The target is small ribosomal subunit protein bS6 from Clostridia: MDRKYEMVYILNPTLSDEELAAVTERIKTNVENTSATIDNVDDWGRKRLAYEIDDQKEGNYTVMSFSADAEAPKEIERLMKITDGVMRFLIVRQPA

The starting nanobody, numbered sequentially along its chain: EVQLVESGGGLVQAGGSLRLSCVASGIDIERSLMAWYRQPPGNERDWVATIPNNIVMYADSVKGRFTVSRDNAKNTLYLQMNSLEPEDTATYYCWDDFNEIWGQGTLVTVSS

Structure prediction before any mutation:
């Protein structure tokens, strides 16, 4: 039984356009490899951070909505932690 | 030491409003990913809203009724809850994702 999730992630703004595209694609591939279905990817673009992360005052924000079983978010969290260029992320479940 | 203390819960009639507060100490809420969760009686803790920067993400069931704000000078996160329904009855928790800390919770009861 699938649940609905949302993930906000913040990418390092010093990445080149090519690097941002590569990281974005890696994230999508990693999520899909957990049998999750990506429902929407909403690029919020460059935003001022509420605080500095890795000496950056800005970051590239993306909100991804996906549907998955209850075990996928744990694996996605593990993969996000080891993905270069990701400064911060949070996965939340959209309640039914 | 990081502590989050929620307050503002109580009994309210359906259609009413409440404002919850989460006062933080030991951290700057401006510098953390803060969130509100709720736990209905006998159920799991459900996500309500997250404020990753100046833009707020909401659970679908509360969009348009609930508003998150913060007062950085008071180091306080707020949840304004309007048009309350009996299904909103829960213990509401503040969450600091950076330190992985929960508050103690504040009970909101919405009666018909």

All structures and effects described here are computed predictions about the interface, not measurements.

Q: What happens with glycine in place of Asn53 and tyrosine in place of Ile55 in CDR2, plus tyrosine in place of Asp97 in CDR3?

A: The mutant is predicted to be deleterious. In the parent sequence these residues rest, respectively, against target Tyr61, Trp44 with Lys47, and Leu90. The mutant cannot be placed reliably, so its contacts are unknown, and the parent stays.

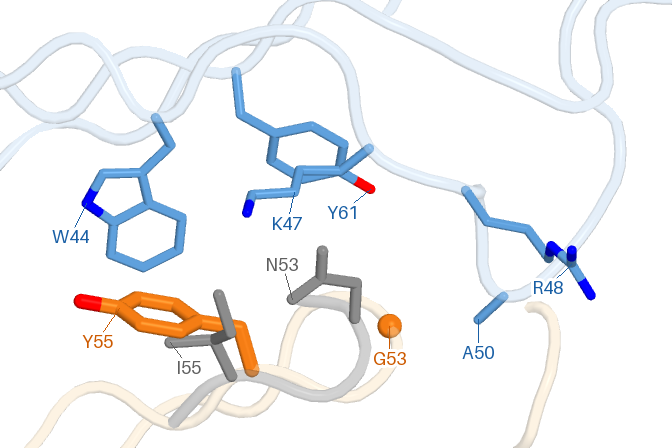
Gly53 and Tyr55 overlaid on the parent pose near target Trp44, Lys47 and Tyr61, with old side chains gray, new ones orange and target residues blue. The close-ups each come from a single predicted structure, whose polar contacts are dashed; the text follows the consensus of the predictions, so the two can differ.

Q: How does CDR2 respond to isoleucine in place of Pro52 and aspartate in place of Asn53?

A: The predicted effect is neutral, and neither mutation is kept. Ile52 touches target Val8, as proline does, while Asp53 hydrogen-bonds to target Tyr61 and meets Leu49 and Ala50. Possibly offsetting this, binder Asp97 leaves target Leu90, and binder Asp60 nears the similarly negative target Glu6.

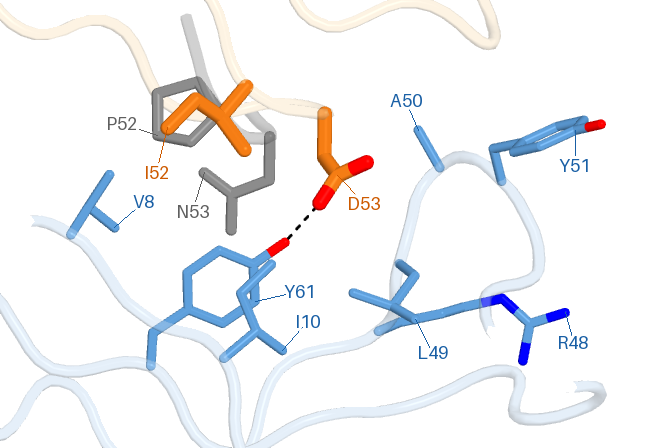
Ile52 and Asp53 with target Val8, Leu49, Ala50 and Tyr61.

Q: What about lysine in place of Arg31 in CDR1, aspartate in place of Ile55 and phenylalanine in place of Asp97?

A: They are predicted to diminish binding and are dropped. The original residues touch target Tyr51, Trp44 with Lys47, and Leu90, respectively. A charge may suit the surface of target Trp44 poorly, but no dependable pose emerges to show it.

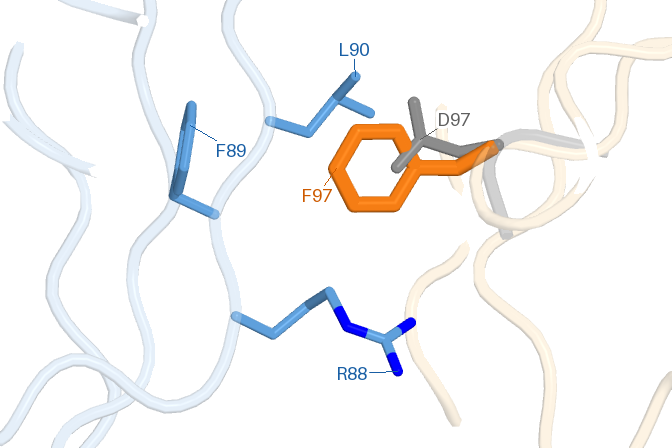
Phe97 overlaid on the parent pose beside target Arg88, Phe89 and Leu90.

Q: What follows from arginine in place of Glu30 in CDR1, histidine in place of Asn53 and proline in place of Asp97?

A: Predicted binding is greatly diminished, so the parent stands. Binder Glu30 only grazes target Ala50 and Tyr51, whereas the other two touch target Tyr61 and Leu90. Proline could distort CDR3, though the mutant's position is too uncertain to tell.

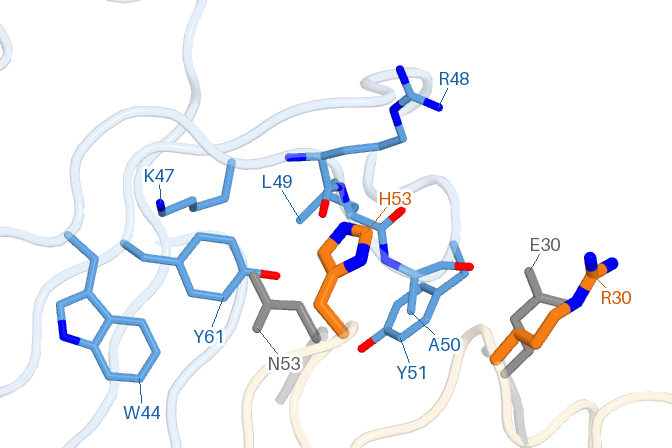
Arg30 and His53 overlaid on the parent pose near target Ala50, Tyr51 and Tyr61.

Q: How does a mutant fare with glutamine in place of Glu30, tyrosine in place of Ser32 and leucine in place of Ile55?

A: It is predicted to be strongly deleterious and is discarded. The two original CDR1 residues just brush target Tyr51, and leucine preserves the nonpolar character facing target Trp44. With no trustworthy pose, the loss goes unexplained.

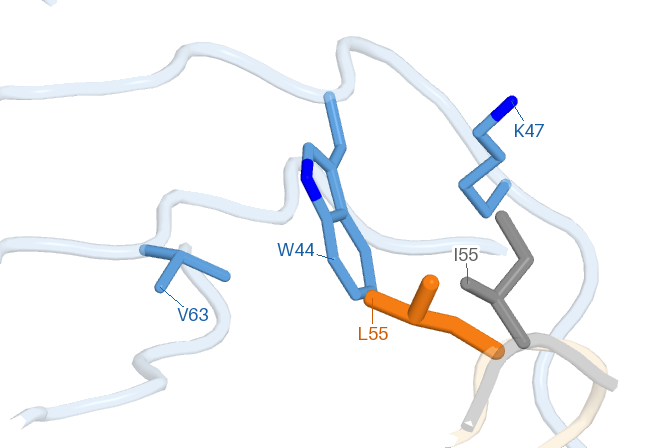
Leu55 overlaid on the parent pose by target Trp44, Lys47 and Val63.

Q: What comes of aspartate in place of Asn53, methionine in place of Ile55 and, in CDR3, lysine in place of Glu100?

A: These mutations are predicted to boost binding, and all enter the parent sequence. Asp53 still lies against target Tyr61, Met55 keeps target Trp44 but not Lys47, and position 100 makes no lasting contact either way. Binder Asp97 slips off target Leu90. Flexible methionine may fit the tryptophan better, but the contacts do not explain the gain.

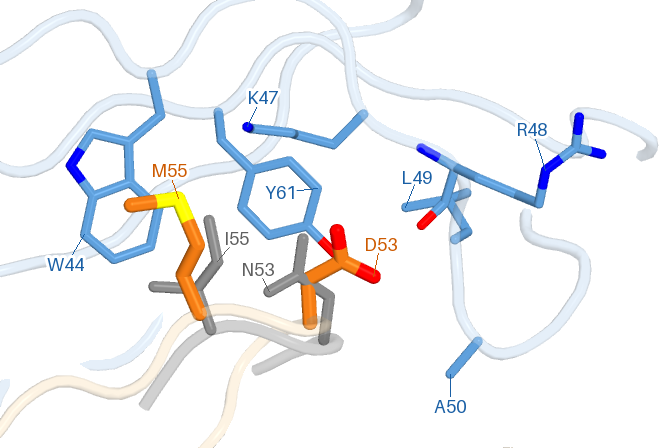
Asp53 and Met55 with target Trp44, Lys47 and Tyr61.

Q: What if CDR2 takes arginine in place of Pro52, proline in place of Asp53 and proline in place of Tyr58?

A: A large deleterious effect is predicted, leaving the parent unchanged. Binder Pro52 sits against target Val8 and Tyr61, Asp53 also meets that tyrosine, and Tyr58 skims target Gln94. No reliable pose results; a charge beside the valine or two new backbone constraints could be responsible.

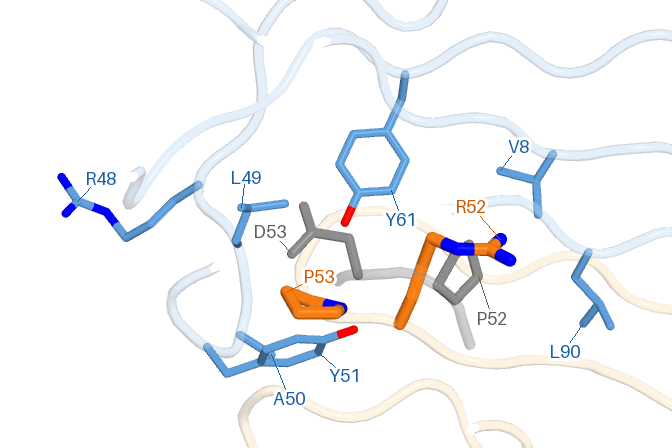
Arg52 and Pro53 overlaid on the parent pose near target Val8 and Tyr61.

Q: What is the effect of tryptophan in place of Arg31 and, in CDR2, aspartate in place of Ala59?

A: The pair is predicted to diminish binding sharply and is set aside. Binder Arg31 leans on target Tyr51, and Ala59 on target Pro95. Added bulk at one site or charge at the other may interfere, but the mutant's placement is uncertain.

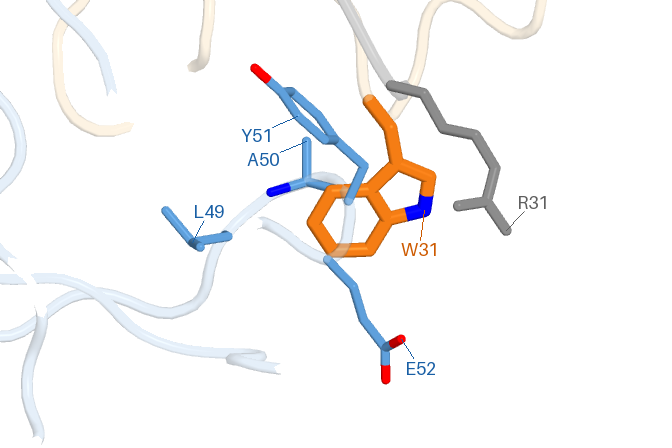
Trp31 overlaid on the parent pose beside target Ala50, Tyr51 and Glu52.

Q: What about serine in place of Ala59, with leucine in place of Asp97 and asparagine in place of Phe98 in CDR3?

A: This mutant is predicted to be deleterious and is not kept. Ser59 retains target Pro95, Leu97 meets target Leu90 more fully, and binder Asp53 and Asn54 gain hydrogen bonds. However, Asn98 gives up phenylalanine's contact with target Arg88, and binder Met57 loses target Val63, which may outweigh those gains.

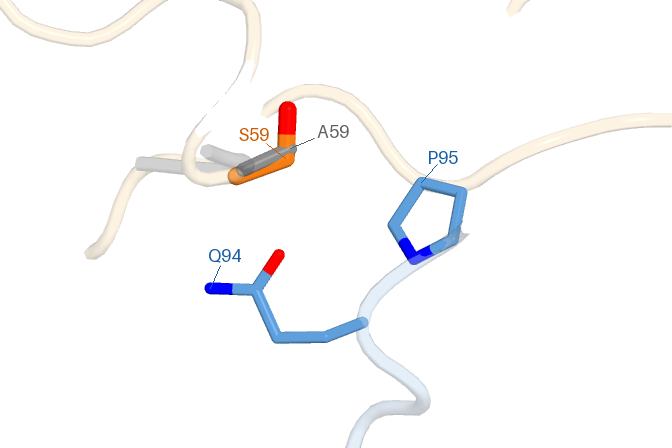
Ser59 with target Gln94 and Pro95.

Q: How does isoleucine in place of Pro52 combine with arginine in place of Met57 in CDR2?

A: The combination is predicted to be neutral, so the parent remains. Arg57 forms a salt bridge with target Glu6, which methionine merely touches, but loses target Val8. Ile52 keeps that valine while releasing target Tyr61. Binder Asp60 loses a hydrogen bond to target Gln94, perhaps cancelling the bridge's benefit.

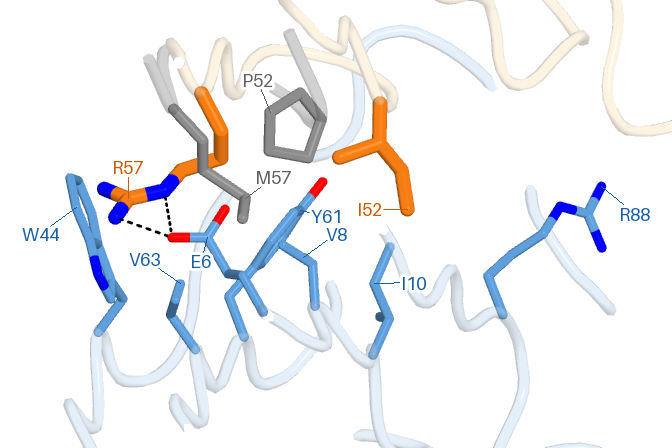
Ile52 and Arg57 with target Glu6, Val8, Tyr61 and Val63.

Q: What happens when isoleucine in place of Pro52 accompanies aspartate in place of Phe98?

A: The prediction is beneficial, and both mutations join the parent sequence. Asp98 replaces simple packing against target Arg88 with a salt bridge. Ile52 keeps target Val8 and trades Tyr61 for Ile10 and Arg88, while binder Met55 also reaches Val8. Since Ile52 appears in two neutral mutants, the charge pair is the likelier contributor, though it is not tested alone.

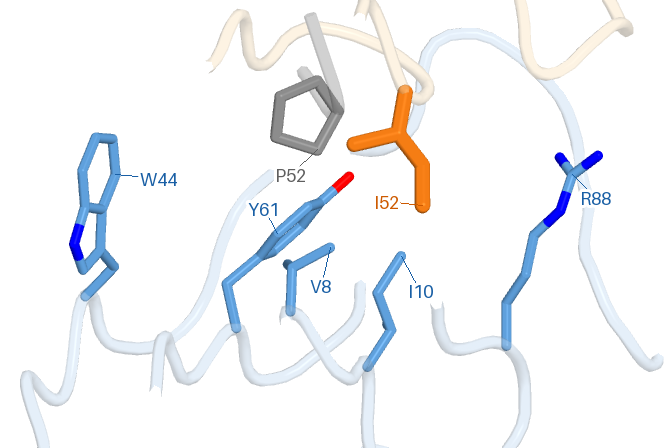
Ile52 with target Val8, Ile10 and Arg88.

Q: What results from serine in place of Asp53, valine in place of Met55 and phenylalanine in place of Asp98?

A: Binding is predicted to diminish, and the parent is retained. Ser53 preserves hydrogen bonds to target Tyr61 and the Ala50 backbone but loses packing. The shorter Val55 touches target Trp44, Lys47 and Tyr61 while missing Val8 and Val63. Phe98 cannot form the salt bridge to target Arg88. Any of these losses could matter.

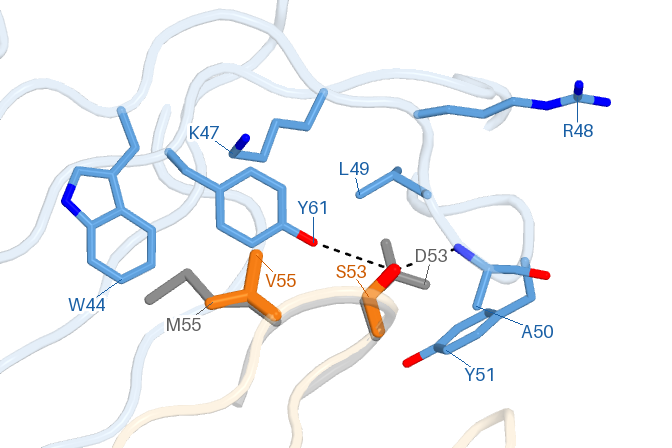
Ser53 and Val55 with target Trp44, Lys47, Ala50 and Tyr61.

Q: How do isoleucine in place of Leu33 in CDR1, arginine in place of Met57 and glutamate in place of Asp97 fare?

A: Together they are predicted to boost binding, and all three are carried forward. Ile33 adds target Arg88 to its Leu90 contact, and the longer Glu97 settles against that leucine. Arg57 bridges to target Glu6 while touching Val8 and Val63, and binder Asp60 no longer sits near the glutamate. Better charge matching plausibly helps, although binder Ile52 loses target Ile10 and Arg88.

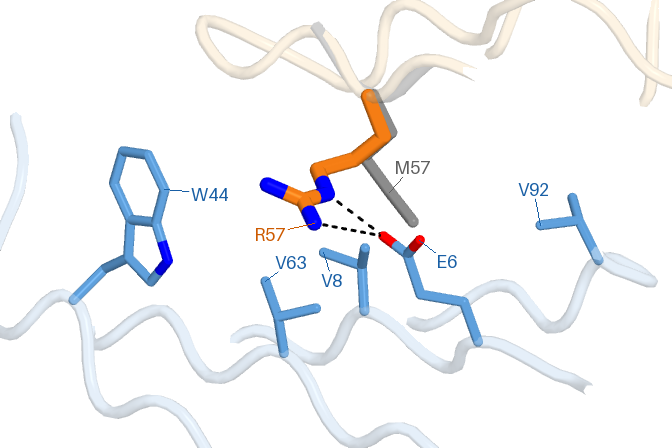
Arg57 with target Glu6, Val8 and Val63.

Q: What if CDR2 has glycine in place of Asp53, threonine in place of Asn54 and leucine in place of Tyr58?

A: The mutant is predicted to be neutral and is not adopted. Gly53 forfeits hydrogen bonds to target Ala50 and Tyr61. Thr54 exchanges asparagine's bond to the target Arg48 backbone for its own backbone bond to Tyr61 and packing against Leu49. Leu58, like tyrosine, hardly reaches target Gln94. Binder Ile52 regains target Ile10, so gains and losses may balance.

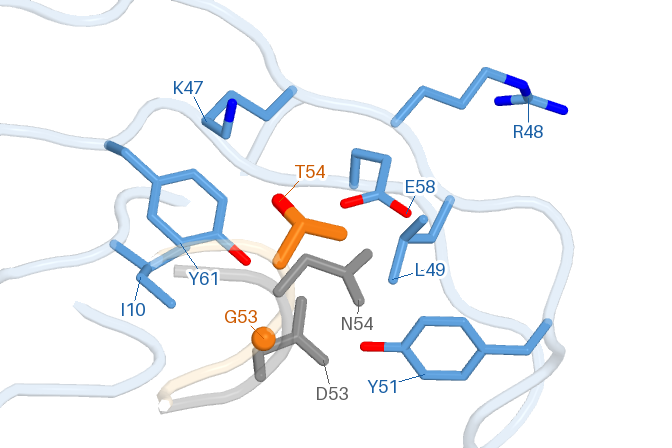
Gly53 and Thr54 with target Arg48, Leu49 and Tyr61.

Q: What is the effect of tyrosine in place of Ile33 and glutamate in place of Asp98?

A: The pair is predicted to be highly deleterious, so the parent stays. Tyr33 hydrogen-bonds to target Arg88 but abandons Leu90. Glu98 keeps the negative charge yet loses the salt bridge to that arginine, suggesting that side-chain length matters or that the tyrosine gets in the way.

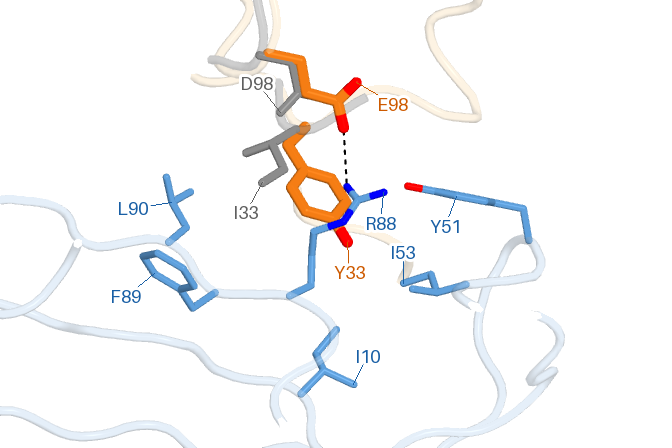
Tyr33 and Glu98 with target Arg88, Phe89 and Leu90.

Q: What comes of phenylalanine in place of Glu30, phenylalanine in place of Met55 and tryptophan in place of Asp98?

A: They are predicted to diminish binding greatly and are discarded. Phe30 gains packing against target Tyr51, but Phe55 loses target Val8 and Val63, and Trp98 only grazes target Arg88. The extra aromatic surface apparently cannot make up for the lost salt bridge and valine contacts.

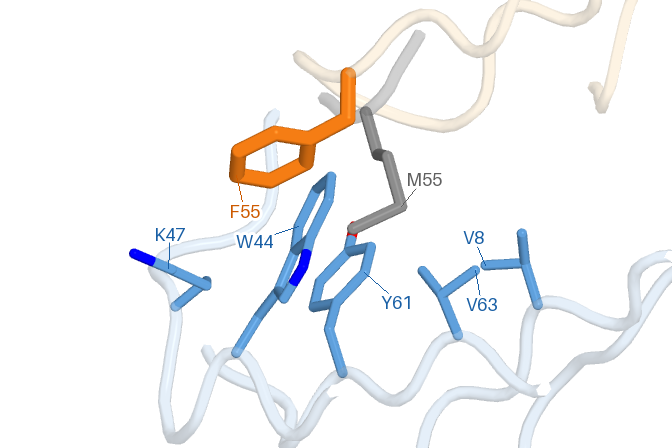
Phe55 with target Val8, Trp44, Lys47, Tyr61 and Val63.

Q: What about aspartate in place of Ser32, asparagine in place of Asp53 and, in CDR2, leucine in place of Val56?

A: This mutant is predicted to be beneficial and becomes the parent sequence. Asn53 hydrogen-bonds to the backbone of target Ala50 and Tyr51; unlike aspartate, its side chain can donate as well as accept such bonds. Binder Asn54 takes over the bond to target Tyr61, and framework Asp46 gains a salt bridge to target Arg93. Asp32 only brushes the target and Leu56 makes no stable contact, though indirect contributions remain possible.

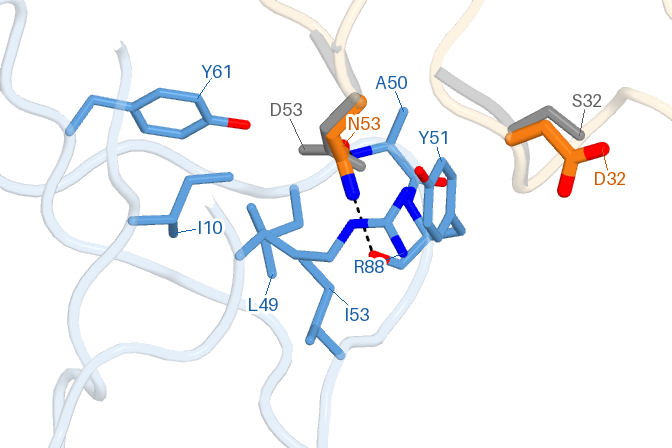
Asp32 and Asn53 with target Ala50, Tyr51, Tyr61 and Arg88.

Q: What follows from glutamine in place of Ile33, tryptophan in place of Met55 and glutamine in place of Asp98?

A: A strongly deleterious effect is predicted, and the parent is kept. Gln33 swaps packing against target Arg88 and Leu90 for a hydrogen bond to the Phe89 backbone. Trp55 reaches target Ile10 and Thr62 but leaves Trp44, and uncharged Gln98 loses target Arg88. The new contacts seem poor substitutes for the old.

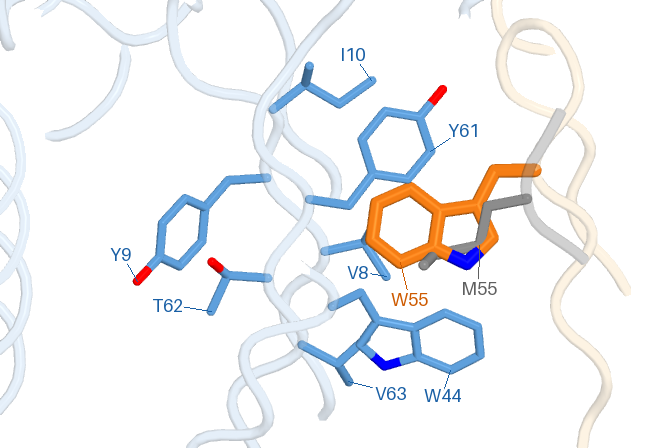
Trp55 with target Val8, Ile10, Trp44, Tyr61, Thr62 and Val63.

The best design overall is this parent sequence, with a confidently modelled interface and predicted binding far better than the start: EVQLVESGGGLVQAGGSLRLSCVASGIDIERDIMAWYRQPPGNERDWVATIINNMLRYADSVKGRFTVSRDNAKNTLYLQMNSLEPEDTATYYCWDEDNKIWGQGTLVTVSS

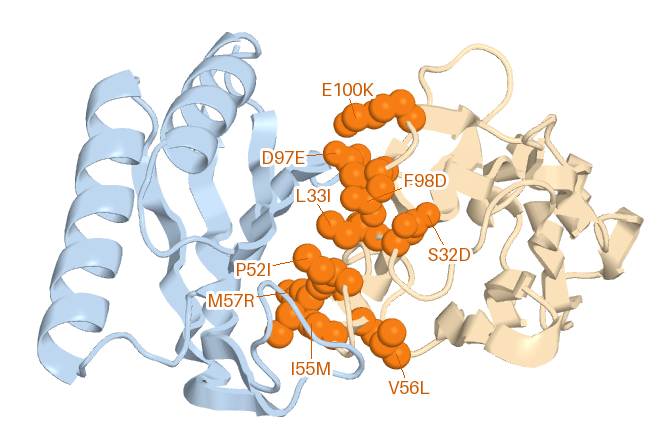
The final complex, with the target pale blue, the binder pale orange and side chains that differ from the start as orange spheres.

The predictions favor nonpolar coverage of the target's strands, supported by matched charges. Binder Ile52 covers target Val8 and Ile10, flexible Met55 spans target Val8, Trp44, Tyr61 and Val63, and Ile33, Thr50 and Glu97 meet target Leu90. Target Glu6 suits a long positive side chain at binder position 57, and target Arg88 a short acidic one at 98.

Around these, the models favor small polar residues, Asn53 and Asn54, for bonding to the backbone of target Arg48, Ala50 and Tyr51 and to Tyr61. They also retain binder Arg31 against target Tyr51, and binder Asp46, Trp47, Ala59 and Asp60 along target Val92 to Pro95.

The predictions argue against aromatic residues at binder position 55, tyrosine or glutamine at 33, replacing Asp98, and new prolines in the loops. Because every mutant combines several mutations, these preferences are inferences rather than isolated effects.